A threonine at the end of a β-strand marks this site on a PhnB-like domain-containing protein from the Telluria group. The strand mixes oily and polar side chains, then runs into a loop. The binder is a nanobody. Every structure and binding verdict here comes from computation, and none from experiment.

Target sequence: MQAIPTIYFPGLCAEALSFYRDILHAEVLFQLTAVPDGPPQYLQPGSPGMILRAGLRVGSTTLYLSGAEHAGDLAFRGFSVSLQLASADEAGRVLQALGEGGNIRVPLRATTLAEHYGVVIDRFGLHWTIEAGGTYARAA

Starting nanobody: QVQLVESGGGLVRTGGSLRLSCAASGSGRRILETKWYRQAPGLQREWIATIATPEFTFYASSVEGRFTGSRENEETVYLYLNNLEPEDTAVYYCEVDLSGSSRSYWGQGTQVTVSS

Predicted complex (target, then binder):
């Protein structure tokens, strides 16, 4: 059993995929795009090239991204994607890059969760939690 | 410049089988998705298969159950054509999406001819 989150970007998945691939240095594992004459599950006549699903490897984890329009409006509520980064420099770079066209809610600062903790809403409205450095120092 | 190479076409009798190959030779990039099309003389090009992952492999109803797509490696995909019929006679094309590129790439085509 494996739970893999799917994040919906109706009409914007190709843009989102490119944005995250570049910023996160992520690997696109596969993509599945619509064809005009495809089976019914492709169901967007006149929308060739729409990404129905793509697999994005971010570090050791996989996310699915989809442009499927049945997901409705582009709205992200009640969740964030947490990034565990190796250094403060990388955390700063990623926070700023994700914030392009978006809104940095919490600039990097020390918290109980991480020595370098930040929150950004990107240009698509997706919430990211950026973390680097240990939070509680090793208990030993 | 990335160059796709389709191969494996040929002449076969009704009920025969062929294996088509689509390779992105020398690209150094991963194939993210392969689509197969065919075009018979005087007809429009027809989508027949999409191969992205084993879970996301789809076929047109005209070939489902007879054609099987699979990925050989990062740069090569196969399409197995089984139980071929004369109406399968066409030039077969692959179109691929490669990692690190926003465009798709097309091959030159490989002829499949099915005789009675």
């Amino acid at each position: 059993m494996q739970a893999i989150p799917t994040i919906y970007f109706p009409g914007l998945c190709a843009e989102a995929l490119s944005f995250y691939r570049d910023i996160l240095h992520a690997e696109v594992l596969f993509q599945l795009t619509a064809v005009p004459d495809g089976p019914p599950q492709y169901l967007q006549p006149g929308s060739p090239g729409m990404i129905l699903r793509a697999g994005l490897r971010v570090g050791s984890t996989t996310l699915y991204l989809s442009g499927a329009e049945h997901a409705g409006d582009l709205a992200f509520r009640g969740f964030s994607v947490s990034l565990q980064l190796a250094s403060a420099d990388e955390a700063g770079r990623v926070l700023q890059a994700l914030g392009e066209g978006g809104n940095i809610r919490v600039p990097l600062r020390a918290t109980t969760l991480a020595e370098h903790y930040g929150v950004v809403i990107d240009r698509f409205g997706l919430h990211w939690t950026i973390e680097a450095g240990g939070t509680y120092a090793r208990a030993a | 410049q990335v160059q796709l190479v389709e191969s494996g076409g040929g002449l076969v009798r009704t009920g025969g089988s062929l294996r088509l190959s689509c390779a992105a030779s020398g690209s150094g990039r991963r194939i993210l998705e392969t689509k197969w099309y065919r075009q018979a003389p005087g007809l429009q090009r027809e989508w027949i298969a999409t191969i992205a992952t084993p879970e996301f492999t789809f076929y047109a109803s005209s070939v489902e159950g007879r054609f099987t797509g699979s990925r050989e490696n990062e740069e090569t995909v196969y399409l197995y054509l089984n139980n071929l019929e004369p109406e399968d006679t066409a030039v077969y094309y692959c179109e691929v999406d490669l990692s690190g590129s926003s465009r798709s790439y097309w091959g030159q085509g490989t002829q499949v001819t099915v005789s009675s």

Numbering runs sequentially along each chain rather than by an antibody scheme. At the start, the binder's CDR1 loop lies along the target strand from Glu27 to Thr33, while CDR2 meets the target's Phe30, Leu32, Tyr42 and Arg53. All edits are to the binder. Each design is built on the running best and compared with it, and its edits carry forward only if it takes that place.

## Design 1

What does Glu33→Ser + Lys35→Trp + Phe58→Met do? The binder's Glu33 and Lys35 hydrogen-bond to target Thr33, and its Phe58 rests against target Leu32 and Tyr42.

Result: Computed binding goes down sharply, and no reliable pose emerges. Removing both polar partners of the threonine may be responsible, but the edits cannot be separated.

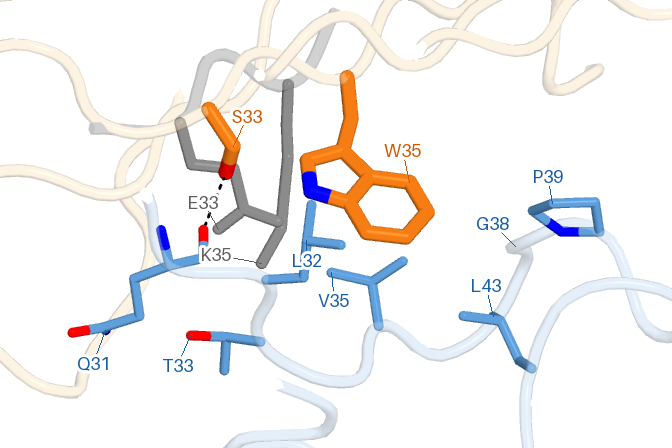
Lys35→Trp and Glu33→Ser near target Gln31, Thr33 and Val35, with old side chains gray, new ones orange and target residues blue. Dashes in these pictures mark polar contacts in a single prediction; the text goes by what most predictions agree on, which may be fewer bonds.

## Design 2

How does Thr34→Val + Phe58→Tyr + Leu98→Val fare? Of these binder residues, only Phe58 steadily touches the target, at Leu32 and Tyr42.

Result: The design is superior by the score and becomes the running best. Tyr58 keeps the ring's contacts, neither valine engages the target, and binder Phe56 loses touch with target Leu32. These contacts do not explain the gain.

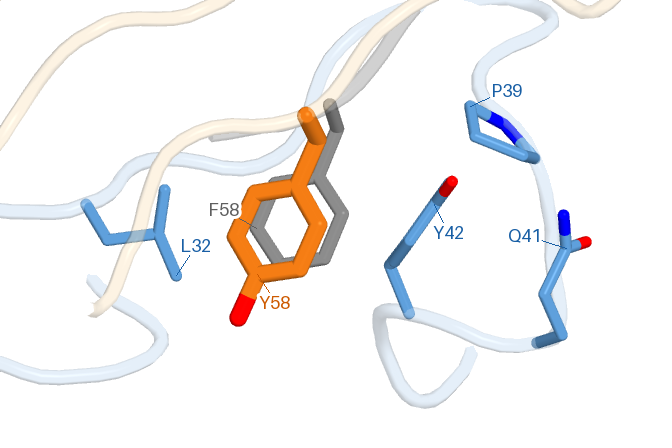
Phe58→Tyr beside target Leu32, Pro39 and Tyr42.

## Design 3

What follows from Leu32→Tyr + Glu33→Asn + Thr53→Asn? Binder Leu32 lies against target Val28, Phe30 and Gln31, pairing backbones with the last. Binder Glu33 bonds to target Thr33, and binder Thr53 touches target Phe30.

Result: This is a much poorer predicted binder, with no dependable placement. A bulkier residue at 32 and a shorter one at 33 could both disturb the fit along the strand.

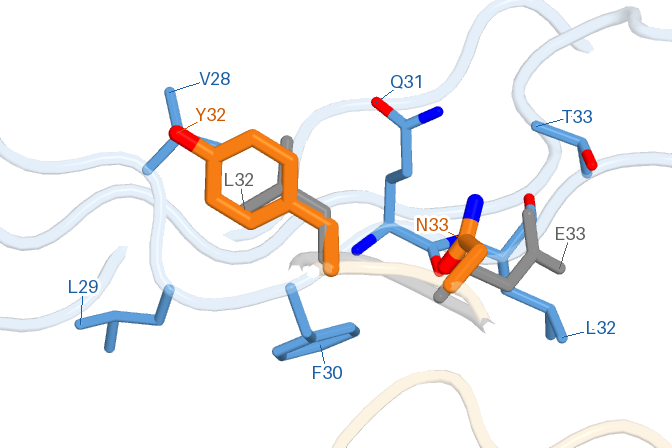
Leu32→Tyr and Glu33→Asn, overlaid on the earlier design's pose, along target Val28 to Thr33.

## Design 4

Where does Glu33→Ser + Tyr58→Leu + Ser102→Asn lead? Binder Glu33 bonds to target Thr33, Tyr58 contacts target Leu32 and Tyr42, and Ser102 in CDR3 has no steady partner.

Result: The combination is predicted to be very harmful, and the pose is uncertain. Losing the glutamate's reach, the aromatic ring or both is a plausible cause.

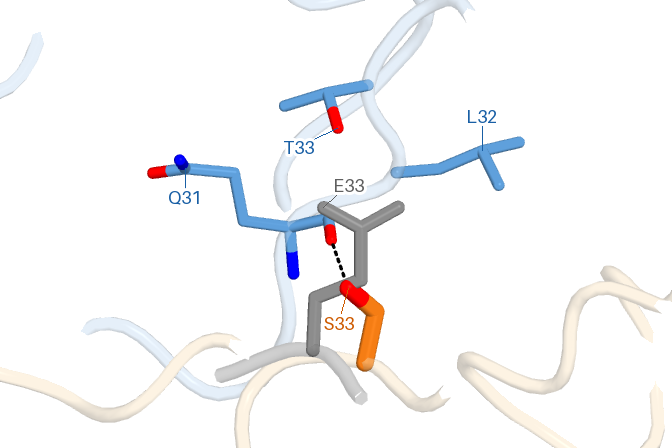
Glu33→Ser facing target Gln31, Leu32 and Thr33.

## Design 5

What is the effect of Arg30→Ile + Lys35→Glu? Binder Arg30 forms a salt bridge with target Glu27 and leans on target Leu29. Binder Lys35 bonds to target Thr33 and touches target Val35.

Result: By the score, the design is far inferior, with no trustworthy pose. Isoleucine cannot form the salt bridge, and a negative charge at 35 may suit a site containing Glu27 and Asp37 poorly.

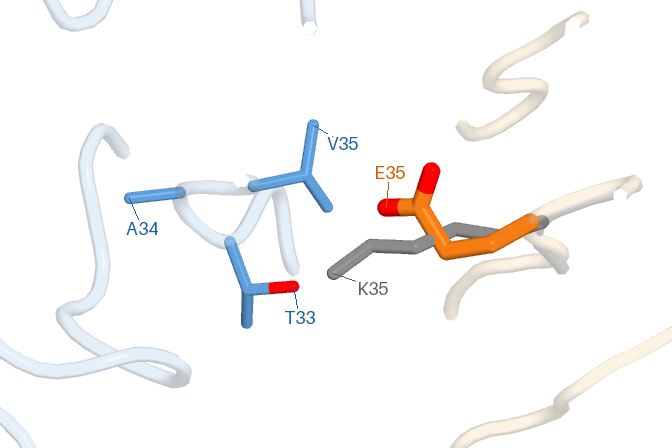
Lys35→Glu near target Thr33, Ala34 and Val35.

## Design 6

What happens with Thr50→Asn + Asp97→Ser? Binder Thr50 in CDR2 only grazes target Leu32 and Val35, while Asp97 in CDR3 hydrogen-bonds to target Gln31.

Result: Computed binding goes up, making this the running best. Ser97 merely brushes target Gln31, but Asn50 bonds to the backbone of target Thr33. Binder Tyr58 now bonds to the target backbone at Thr33 and Val35 and rests on Val35. This network probably outweighs the lost bond, though neither edit is tested alone.

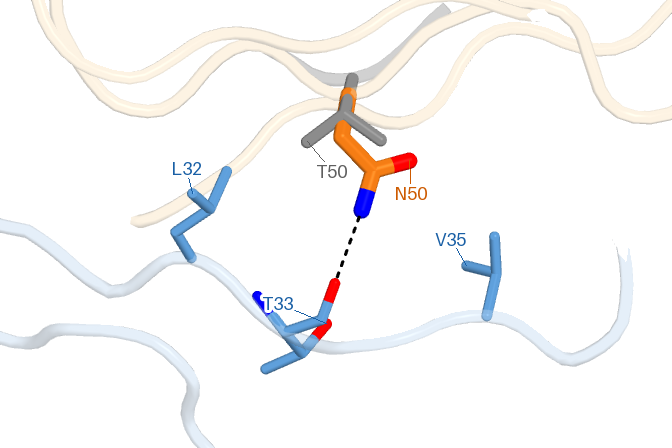
Thr50→Asn beside target Leu32, Thr33 and Val35.

## Design 7

How does Ala52→Ser + Phe56→Trp compare? Both sit in CDR2, with Ala52 against target Phe30 and Leu32, and Phe56 against target Phe30, Arg53 and Tyr64.

Result: Predicted binding falls steeply, and the model finds no convincing pose. A hydroxyl may be unwelcome on this oily patch, or tryptophan may be too large.

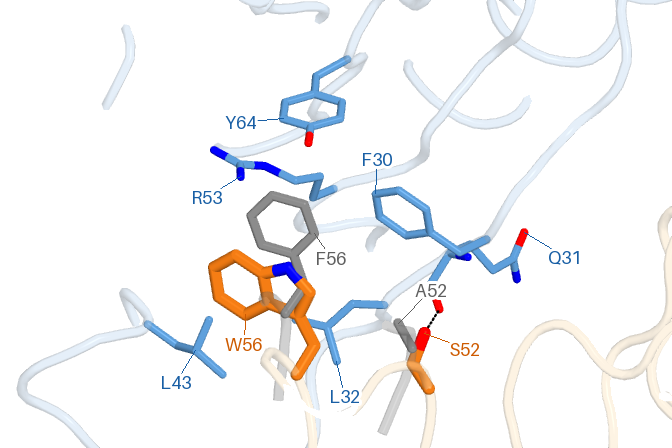
Phe56→Trp and Ala52→Ser near target Phe30, Leu32, Arg53 and Tyr64.

## Design 8

What does Glu33→Gln do alone? The binder's glutamate lies along target Gln31 to Thr33, bonding to the threonine's side chain and backbone.

Result: The edit is predicted to be strongly harmful. Gln33 keeps those bonds but packs less against target Thr33, and binder Asn50 now touches target Leu32. Binder Tyr58 loses its backbone bonds and its packing on target Val35. A charged carboxylate may hold the interface in place better than a neutral amide.

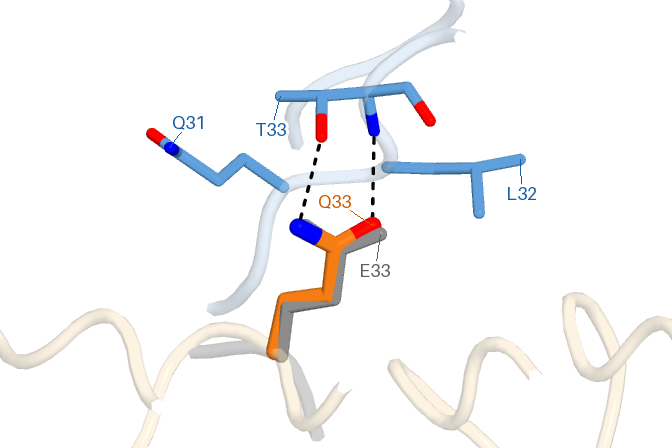
Glu33→Gln against target Gln31, Leu32 and Thr33.

## Design 9

What comes of Tyr59→Leu? This CDR2 residue makes only glancing contact with target Pro39.

Result: The design is a poorer predicted binder. Leu59 also just skims the proline, but neighboring Tyr58 loses its bond to target Val35 and its packing on target Val35 and Leu52. Position 59 may act indirectly by supporting that neighbor.

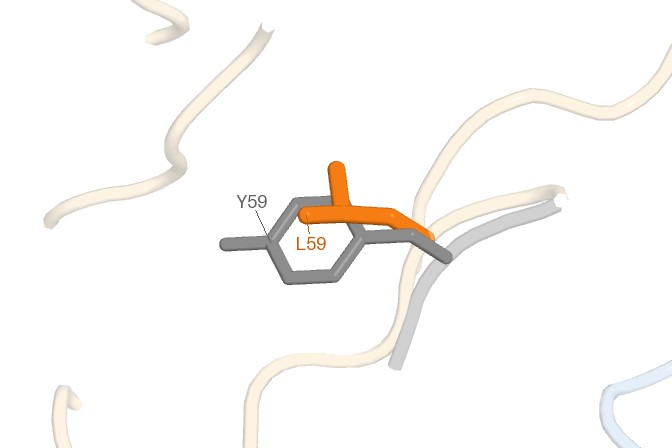
Tyr59→Leu, with no target residue near enough to draw.

## Design 10

How does Leu32→Gln + Tyr59→Phe turn out? Binder Leu32 meets target Val28, Phe30 and Gln31, and Tyr59 grazes target Pro39.

Result: Computed binding drops a long way. Gln32 retains the backbone pairing, still touches target Val28 and adds a bond to its backbone, but stops packing on target Phe30 and Gln31. Phe59 has no steady contact. The new bond probably cannot replace the hydrophobic fit, although the second edit may contribute.

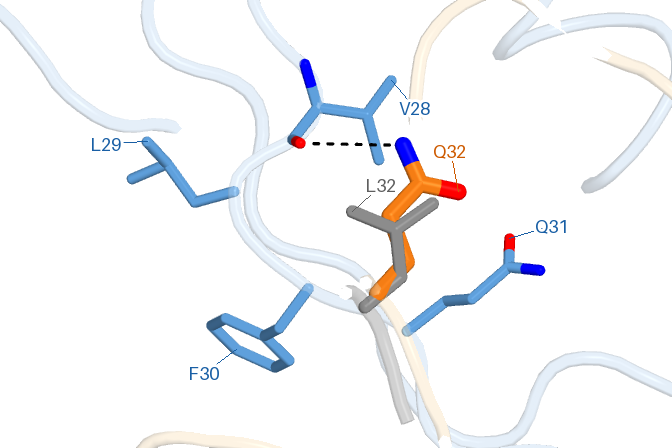
Leu32→Gln along target Val28, Phe30 and Gln31.

## Design 11

What does Pro54→Glu do? This CDR2 proline has no steady contact with the target.

Result: The edit is predicted to be helpful, and the design becomes the running best. Glu54 makes no steady contact either, so the interface offers no direct explanation. A change in loop flexibility or charge is one possibility.

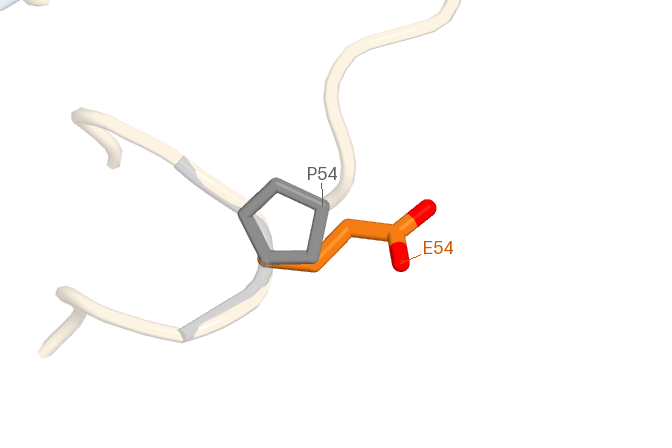
Pro54→Glu, with no target residue near enough to draw.

## Design 12

What follows from Asn50→His + Phe56→Ile + Tyr58→Phe? Binder Asn50 bonds to the backbone of target Thr33, and Phe56 covers target Phe30, Arg53 and Tyr64. Binder Tyr58 bonds to the target backbone at Thr33 and Val35, amid target Leu32, Pro39, Tyr42 and Leu52.

Result: The design is markedly inferior by the score and lacks a reliable pose. Phenylalanine has no hydroxyl to make the tyrosine's bonds, but the starting design docks with Phe58, so the other edits probably matter too.

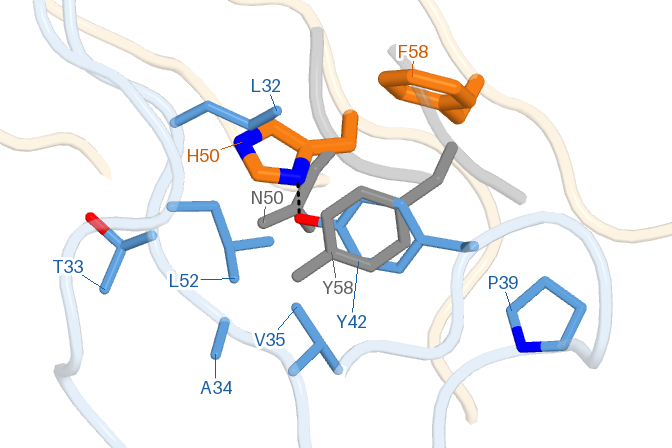
Tyr58→Phe and Asn50→His near target Leu32, Thr33, Val35 and Tyr42.

## Design 13

Where does Glu33→Asp + Ala52→Val lead? Binder Glu33 bonds to target Thr33, and Ala52 sits against target Phe30 and Leu32.

Result: A much poorer predicted binder emerges, with its placement unresolved. Aspartate keeps the charge but may not reach far enough, while valine may crowd the alanine's space.

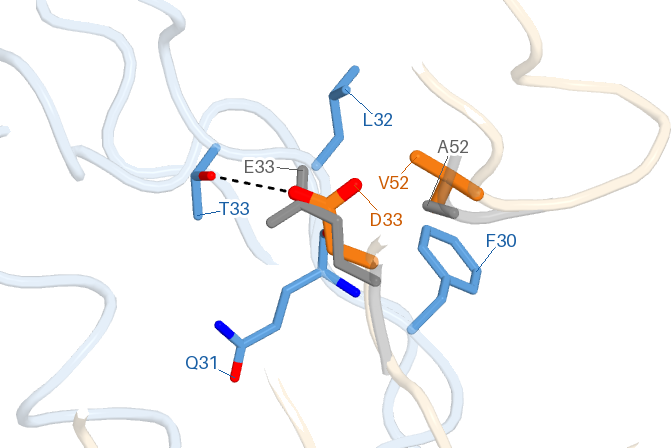
Glu33→Asp and Ala52→Val beside target Phe30 to Thr33.

## Design 14

How does Glu33→Ser fare alone? The binder's glutamate spans target Gln31 to Thr33 and hydrogen-bonds to the threonine.

Result: Computed binding goes down heavily. Ser33 bonds to the backbone of target Gln31 instead. Binder Asn50 gains contact with target Leu32, but Tyr58 loses its backbone bonds and framework Trp47 leaves target Asp37. Serine seems too short, and this edit could by itself account for much of the loss in designs 1 and 4.

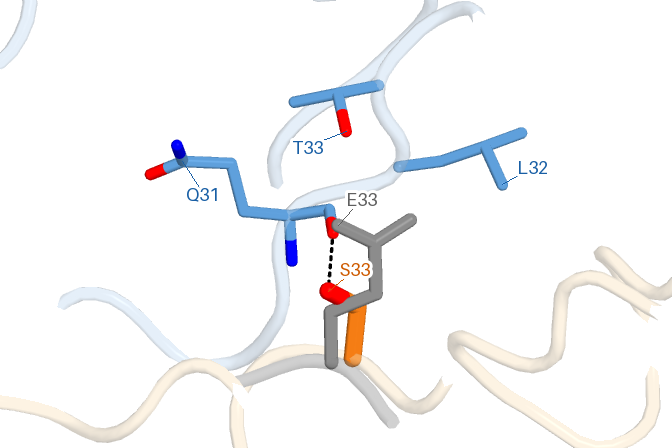
Glu33→Ser beside target Gln31, Leu32 and Thr33.

## Design 15

What happens with Asn50→Tyr + Tyr58→Thr? Both binder residues bond to the backbone of target Thr33, and Tyr58 also bonds to target Val35 and packs among the surrounding side chains.

Result: The pair is predicted to be very harmful, leaving no credible pose. Threonine likely lacks the reach needed at 58, and a ring at 50 may not fit.

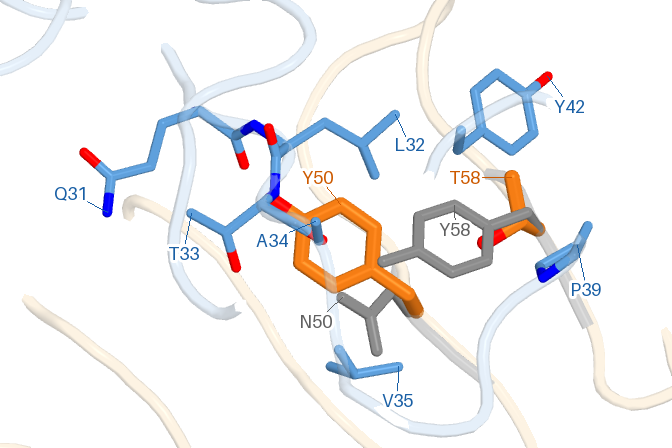
Tyr58→Thr and Asn50→Tyr, overlaid on the earlier design's pose, near target Leu32, Thr33, Val35 and Tyr42.

## Design 16

What is the effect of Phe56→Ile + Ser97→Tyr? Binder Phe56 contacts target Phe30, Arg53 and Tyr64, while Ser97 brushes target Gln31.

Result: The score rates this design far inferior. Ile56 touches target Phe30 and Leu32 but not Arg53 or Tyr64, and Tyr97 hardly engages target Gln31. Binder Leu32 stops packing on target Gln31, and Tyr58 loses its bond to target Val35 and contact with Leu52. The missing flat ring at 56 is a likely, though not isolated, cause.

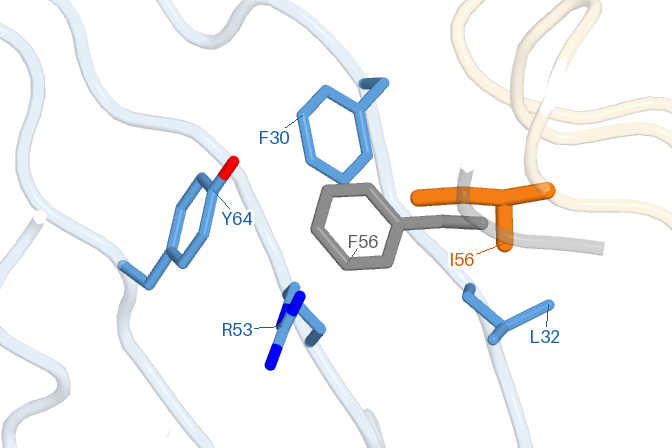
Phe56→Ile near target Phe30, Leu32, Arg53 and Tyr64.

## Design 17

How does Glu33→Gln + Ser102→Pro compare? Binder Glu33 packs along target Gln31 to Thr33 and bonds to the threonine, while Ser102 has no steady contact.

Result: The design is a poorer predicted binder. Gln33 keeps the bonds but stops packing on target Gln31, binder Trp47 leaves target Asp37, and Pro102 gains no partner. The loss is milder than in design 8, perhaps because Tyr58 keeps its bonds, but both Pro102 and Glu54 differ from that design.

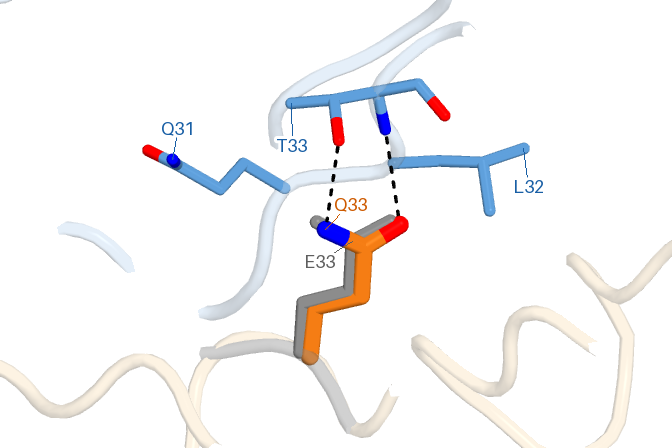
Glu33→Gln near target Gln31, Leu32 and Thr33.

## What this target wants

The overall best is design 11, a far better predicted binder than the start, with a confidently modelled interface. It carries Thr34→Val + Thr50→Asn + Pro54→Glu + Phe58→Tyr + Asp97→Ser + Leu98→Val.

Final nanobody: QVQLVESGGGLVRTGGSLRLSCAASGSGRRILEVKWYRQAPGLQREWIANIATEEFTYYASSVEGRFTGSRENEETVYLYLNNLEPEDTAVYYCEVSVSGSSRSYWGQGTQVTVSS

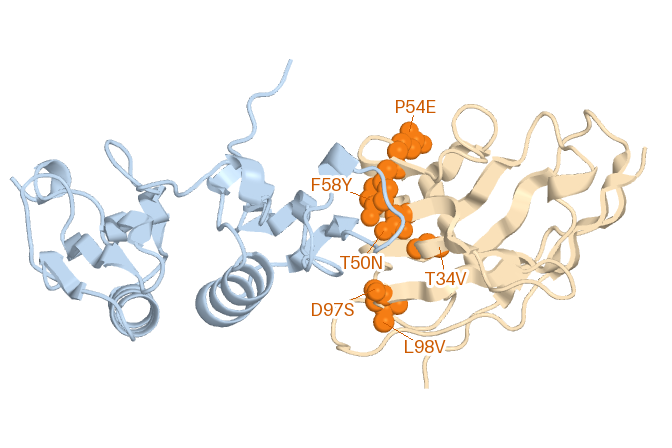
The final complex, with the target pale blue, the binder pale orange and side chains that differ from the start as orange spheres.

The predictions favor surrounding target Thr33 with hydrogen-bonding partners: the binder's Glu33, Lys35, Asn50 and Tyr58. The clearest preference is for a long, negatively charged glutamate at 33, since glutamine and serine each lower computed binding on their own. Tyrosine at 58 offers both a ring for packing and a hydroxyl for the target backbone, and Tyr59 appears to support it.

Around target Phe30, the predictions favor the binder's hydrophobic Leu32, small Ala52 and aromatic Phe56, though this evidence comes from combined edits. At the edges, binder Arg30 pairs with target Glu27, and Trp47 rests on the target loop. Binder Glu74 also lies near target Glu27, a possible repulsion that remains untested. Glu54 is favored without any steady contact.

The predictions argue against shortening or neutralizing binder Glu33, removing the rings at 56, 58 or 59, crowding positions 50 and 52, and trading the hydrophobic fit at 32 for an extra hydrogen bond.